Edits to a minibinder against Moraxella atlantae A9308_05405

The target is the UPF0125 protein A9308_05405 from Moraxella atlantae.

Target sequence: MLNQPCQNIAITLAFAPDRVTQLHERLSVPVGCTAAQALALSDWQVRYPWVTQCQIGVFGRKIDWQTPLQDGDRLEFYRPLMIDPMRKRQLKLVRKASKN

Starting binder: NPREEFINKAEEKGLSPEELEALEVRSVYIFVKLKEEPEVTEEKIRKYVEEALGKNEELRKKIDELSDLAIEIVKKNQ

All structures and binding effects described here are computational predictions, not experimental measurements.

1. Changing binder valine 28 to methionine renders the binder less sticky toward the target in the prediction. Val28, on the second helix, rests against target Ala16 and Gln22, whereas the mutant has no reliably modelled binding position. A long, flexible side chain may be hard to fit where a compact one sits.

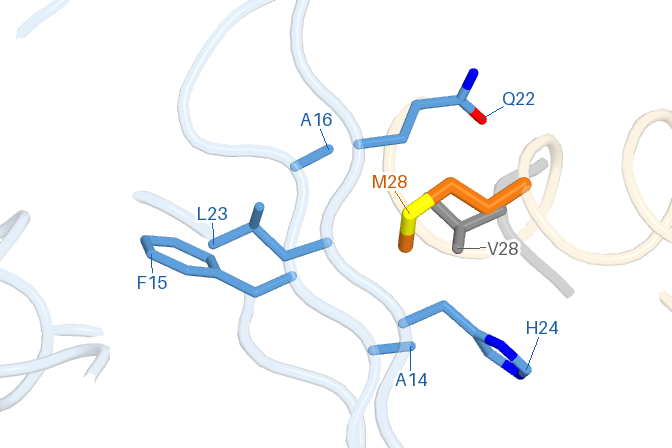
Valine 28 to methionine near target Ala16, Gln22 and His24, with the old side chain gray, the new one orange and target residues blue. Dashes in these pictures mark polar contacts in a single prediction; the text counts only contacts that most of the models share.

2. When introduced into this binder, arginine 3 to tryptophan is predicted to impair binding. From the first helix, Arg3 hydrogen-bonds to the backbone of target Asp18, Arg19 and Thr21, and both bonds to and lies against target Gln22. The mutant cannot be placed with confidence. Tryptophan offers bulk, but presumably cannot replace the spread of hydrogen-bond donors that arginine presents to this loop.

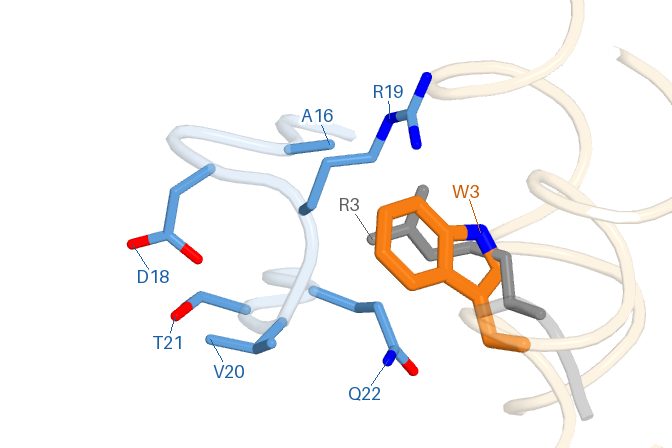
Arginine 3 to tryptophan beside target Asp18, Arg19, Thr21 and Gln22.

3. For the mutant combining glutamate 12 to tyrosine with glutamate 24 to tryptophan, predicted binding deteriorates. Glu12, on the first helix, has no lasting contact with the target, while Glu24, on the second, forms salt bridges with target Arg19 and Arg87. No dependable complex emerges for the mutant. Losing the acid beside those arginines is the likelier cause, though the edits are not tested separately.

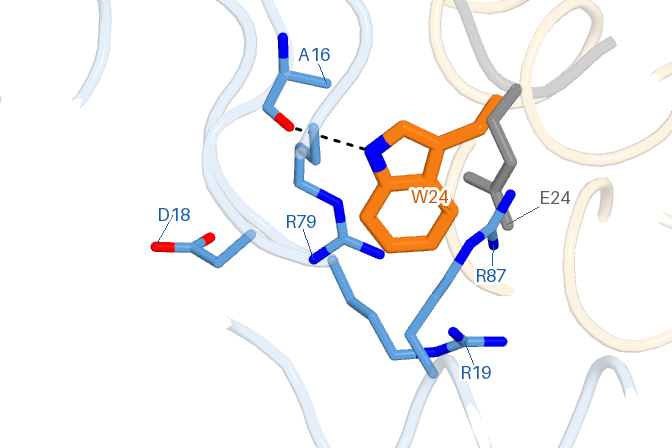
Glutamate 24 to tryptophan with target Arg19, Arg79 and Arg87.

4. In the valine 28 to leucine mutant, the modelled interaction is greatly weakened. The fit of Val28 against target Ala16 and Gln22 again gives way to an uncertain placement. Leucine and methionine are both hydrophobic and both longer than valine, which suggests that this site has little room to spare.

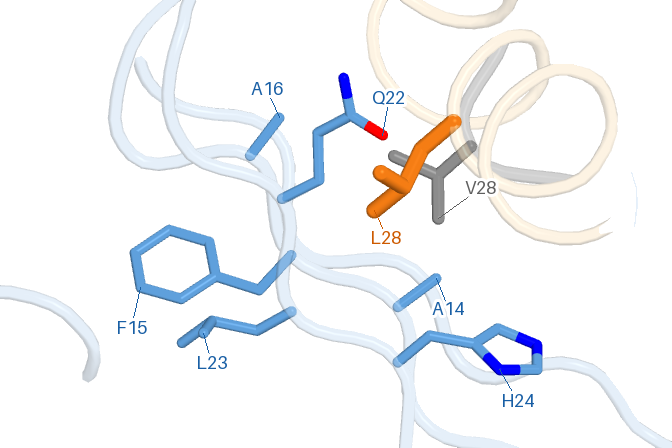
Valine 28 to leucine among target Ala14, Ala16 and Gln22.

5. The binder bearing tyrosine 29 to aspartate is predicted to underperform the running best by a wide margin. Tyr29, on the second helix, lies against target Arg74, and the mutant finds no convincing way to dock. An acid might seem a natural partner for arginine, but aspartate is short and probably cannot stand in for the broad face of an aromatic ring.

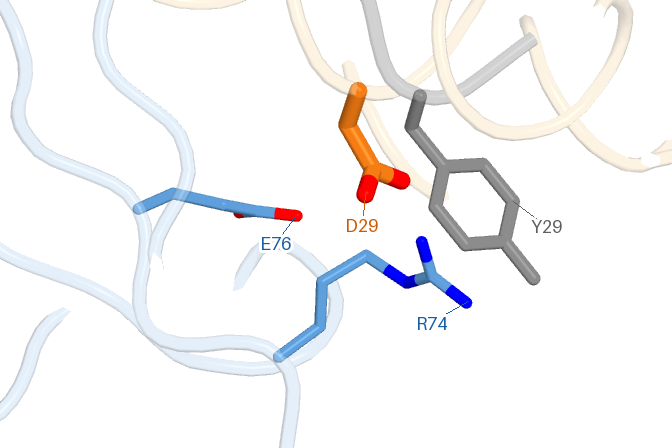
Tyrosine 29 to aspartate next to target Arg74 and Glu76.

6. Glutamate 11 to valine is a predicted impairment. Glu11, on the first helix, makes a salt bridge with target Arg19, and with valine the binder's position becomes uncertain. Valine cannot pair with that charge and is also a poorer helix former, so either effect could contribute. The starting design is still the running best.

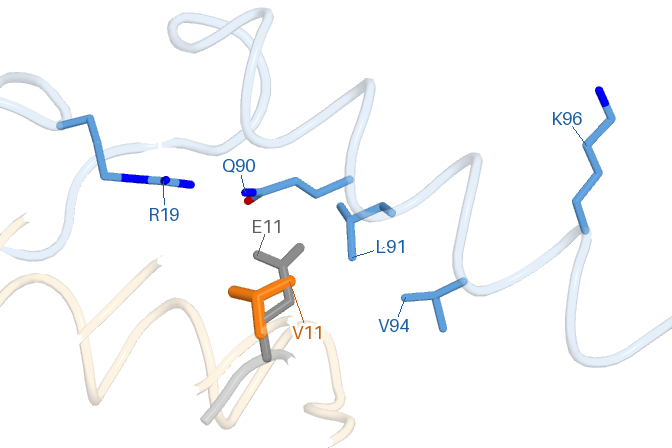
Glutamate 11 to valine with target Arg19, Leu91 and Val94.

7. Together, arginine 26 to glutamine and valine 32 to threonine render the binder far stickier in the prediction. Both sit on the second helix. Binder Arg26 only leans on target Glu76, whereas Gln26 keeps that contact and adds a hydrogen bond. Thr32 rests on target His24 as valine did, with a similar shape and an added hydroxyl. A well-placed amide may serve better here than an opposite charge that forms no salt bridge, but neither edit can be credited alone. Both are carried forward.

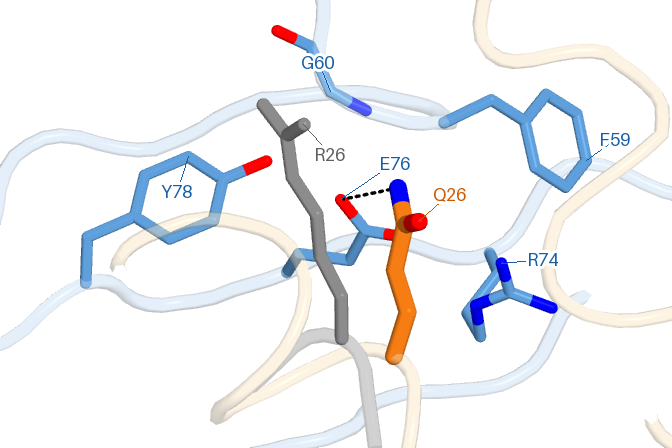
Arginine 26 to glutamine near target Arg74, Glu76 and Tyr78.

8. When introduced into this new running best, glutamate 39 to lysine improves predicted binding. Position 39 lies in a binder loop, and neither side chain makes steady contact with the target, so the contacts do not explain the gain. An indirect effect of reversing a charge on this glutamate-rich binder is possible. Lys39 is kept.

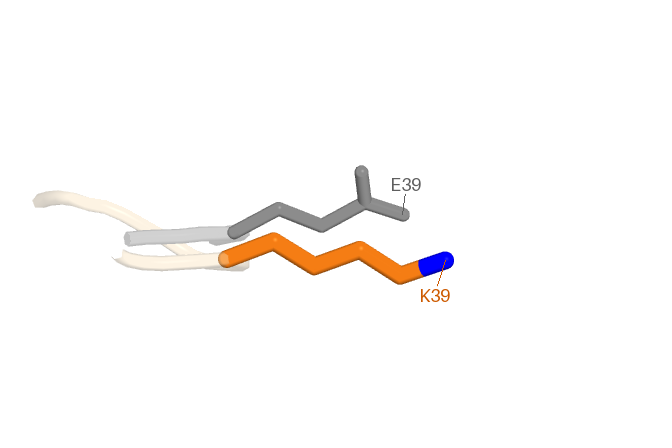
Glutamate 39 to lysine, with no target residue close enough to be drawn.

9. For the mutant with glutamate 4 to tryptophan and alanine 52 to tryptophan, computed binding deteriorates sharply. On the first helix, Trp4 keeps the contact Glu4 had with target Arg19 and also reaches target Val20. On the third, Trp52 lies against target Phe59 and Arg74, but the backbone hydrogen bond from Ala52 to that arginine is gone. The whole binder shifts, and its Tyr29 picks up target Thr12 and Ala14. Meanwhile binder Arg3 loses its bond to target Asp18, binder Glu21 its salt bridge to target Lys62, and binder Gln26 its packing against target Glu76. The added bulk seems to buy new contacts at the cost of a better overall fit.

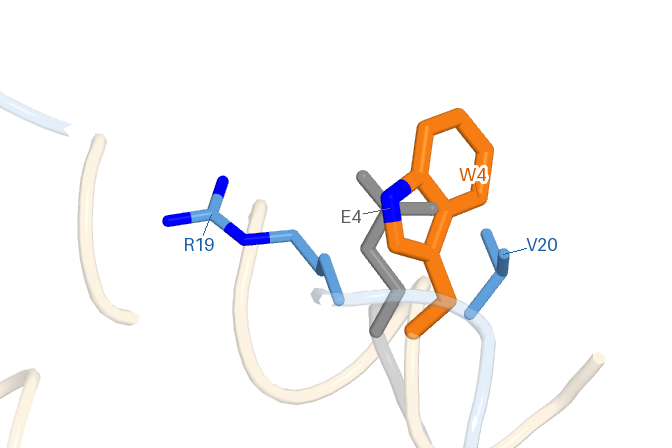
Glutamate 4 to tryptophan beside target Arg19 and Val20.

10. In the glutamate 51 to glutamine mutant, the predicted interaction is weakened. Either side chain, on the third helix, only grazes target Arg74. The losses appear elsewhere: binder Val28 leaves target Ala14, and binder Glu36 loses its salt bridge to target Arg26. The negative charge may help position the binder from a distance, but the local contacts do not show how.

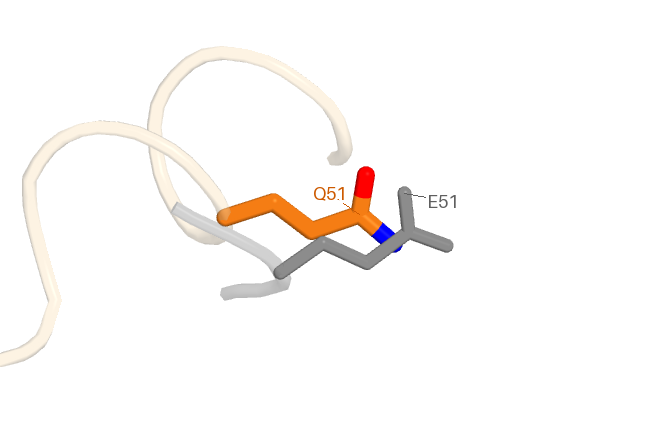
Glutamate 51 to glutamine, with no target residue near enough to be shown.

11. The binder bearing alanine 22 to arginine is predicted to outperform the running best. Ala22, on the second helix, hardly reaches target Tyr78. Arg22 lies against target Tyr78 and Gly60 and hydrogen-bonds to the glycine's backbone. The salt bridge from binder Glu21 to target Lys62 is lost, but a long side chain with a donor at its tip apparently more than compensates. Arg22 joins the running best.

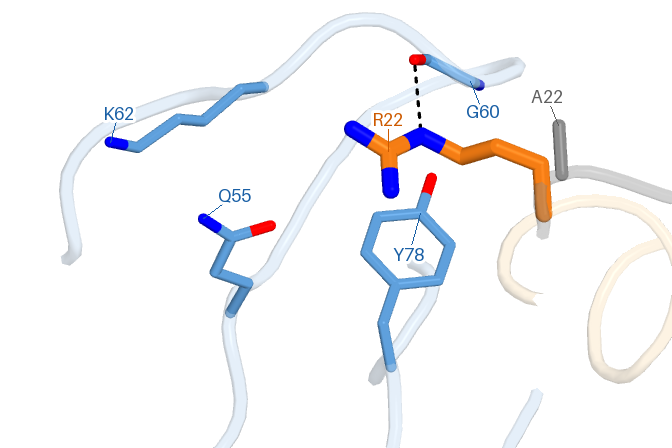
Alanine 22 to arginine with target Gly60, Lys62 and Tyr78.

12. Glutamate 24 to methionine plus tyrosine 29 to lysine is a large predicted impairment. In the running best, Glu24 now pairs with target Arg79, and Tyr29 still lies against target Arg74. The mutant yields no trustworthy complex. Methionine cannot make the salt bridge, and lysine puts a positive charge in place of a ring beside an arginine. Either could be responsible, and both would fit the earlier mutants at these positions.

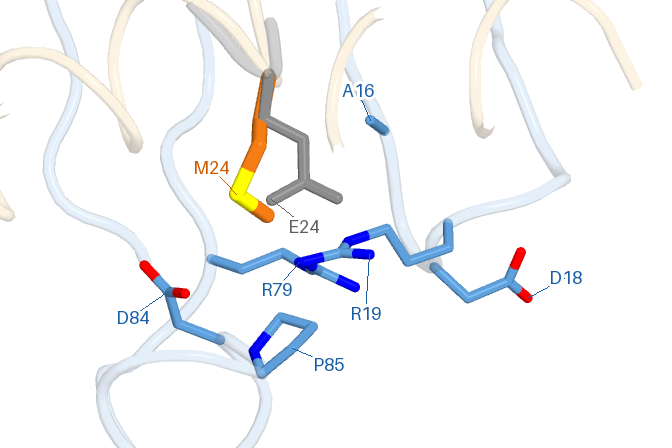
Glutamate 24 to methionine, with the mutant laid onto the earlier design's pose, near target Arg19 and Arg79.

13. Valine 25 to leucine is expected to render the binder much less sticky. Val25, on the second helix, nestles among target Ala14, Glu76 and Tyr78, all on strands, while the leucine mutant has no well-defined placement. As at binder position 28, the likely lesson is that a helix lying close against strands leaves room only for a short side chain.

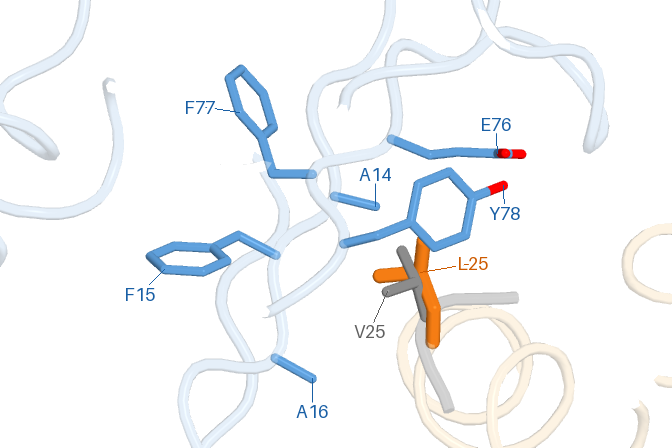
Valine 25 to leucine among target Ala14, Glu76 and Tyr78.

14. When introduced together, glutamate 4 to aspartate and arginine 22 to methionine severely impair predicted binding. Asp4 forms a salt bridge with target Arg19, which Glu4 only rested against, but binder Asn1 loses its hydrogen bond to the backbone of target Val20. Met22 still touches target Gly60 and Tyr78, yet cannot bond to the glycine's backbone. These lost hydrogen bonds plausibly outweigh the new salt bridge, though each edit's share is unknown.

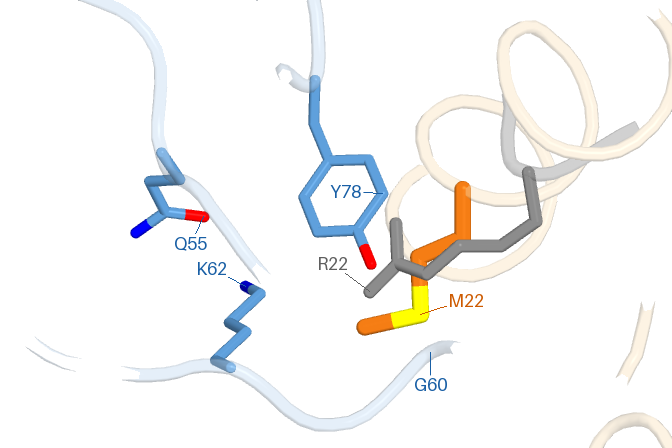
Arginine 22 to methionine near target Gly60 and Tyr78.

15. For the asparagine 56 to methionine mutant, modelled binding deteriorates greatly. This binder loop position only brushes target Phe59 and Gly60, before and after. Elsewhere, binder Gln26 stops packing against target Glu76 and gains a hydrogen bond to target Arg74, while binder Pro17 meets target Gln90. Asparagine may support the loop's shape, but the direct contacts do not account for so large a drop.

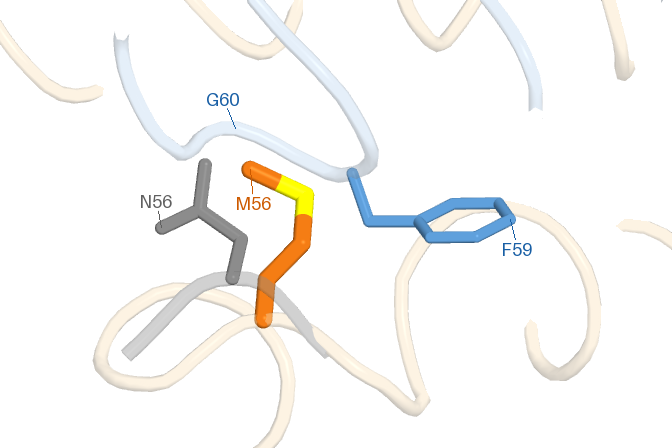
Asparagine 56 to methionine beside target Phe59 and Gly60.

16. In the mutant with arginine 22 to valine and valine 25 to methionine, the computed interaction is much weakened, and the binder cannot be docked reliably. Valine has no side-chain donor to replace the bond from Arg22 to target Gly60, and methionine brings extra length to the site among target Ala14, Glu76 and Tyr78. Crowding would agree with the leucine mutant at position 25, although these edits are not separated.

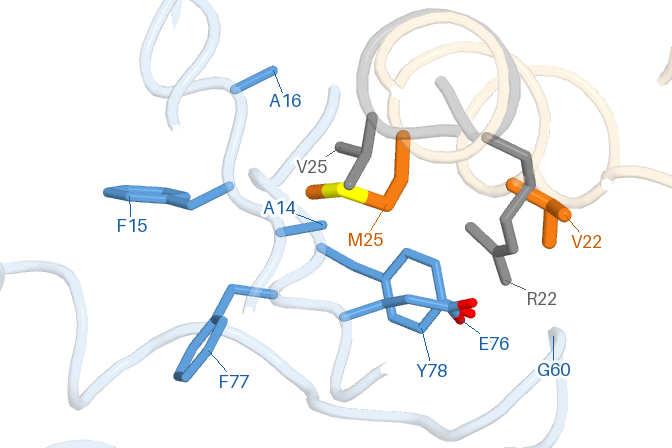
Valine 25 to methionine and arginine 22 to valine with target Ala14, Gly60, Glu76 and Tyr78.

The best design overall is mutant 11, which carries arginine 26 to glutamine, valine 32 to threonine, glutamate 39 to lysine and alanine 22 to arginine. It is predicted to bind far better than the starting design, and its interface is modelled with confidence.

Final binder: NPREEFINKAEEKGLSPEELERLEVQSVYIFTKLKEEPKVTEEKIRKYVEEALGKNEELRKKIDELSDLAIEIVKKNQ

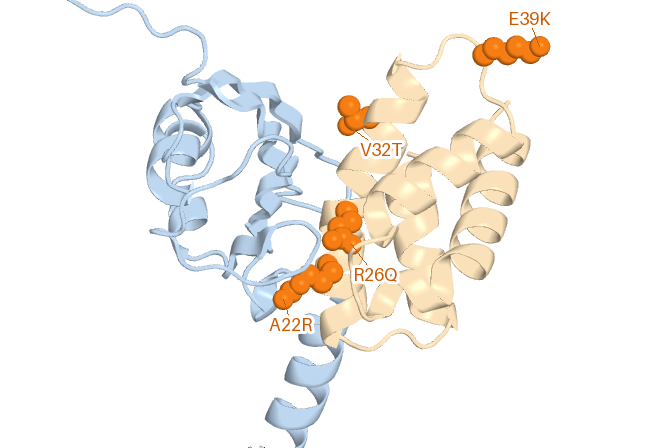
The whole final complex, with the target pale blue, the binder pale orange and the side chains that differ from the start as orange spheres.

The predictions favor a binder whose second helix lies close against the target's strands. Its center needs small hydrophobic side chains: Val25 against target Ala14, Glu76 and Tyr78, and Val28 against target Ala14, Ala16 and Gln22. Beside them, the aromatic Tyr29 suits target Arg74. Around this core the preference is for hydrogen bonds, from binder Arg22 to the backbone of target Gly60 and from binder Gln26 to target Glu76. In the final model, binder Thr32 also bonds to target Gln22.

The target loop from Asp18 to Gln22 is held by polar groups, notably binder Arg3, along with Asn1 and Asn8. Acids at binder positions 11, 24 and 36 meet target Arg19, Arg79 and Arg26, respectively, and the backbone of binder Ala52 bonds to target Arg74. Binder Lys39, Glu51 and Asn56 are favored over the alternatives tried despite little or no contact, so peripheral positions cannot be assumed free to change.

The predictions argue against longer side chains at binder positions 25 and 28, a charge in place of the ring at 29, and hydrophobic replacements for residues that make salt bridges or bond to the target's backbone. Every mutant that adds tryptophan is predicted to bind worse, which suggests that close fit and well-placed polar groups matter more on this surface than added bulk.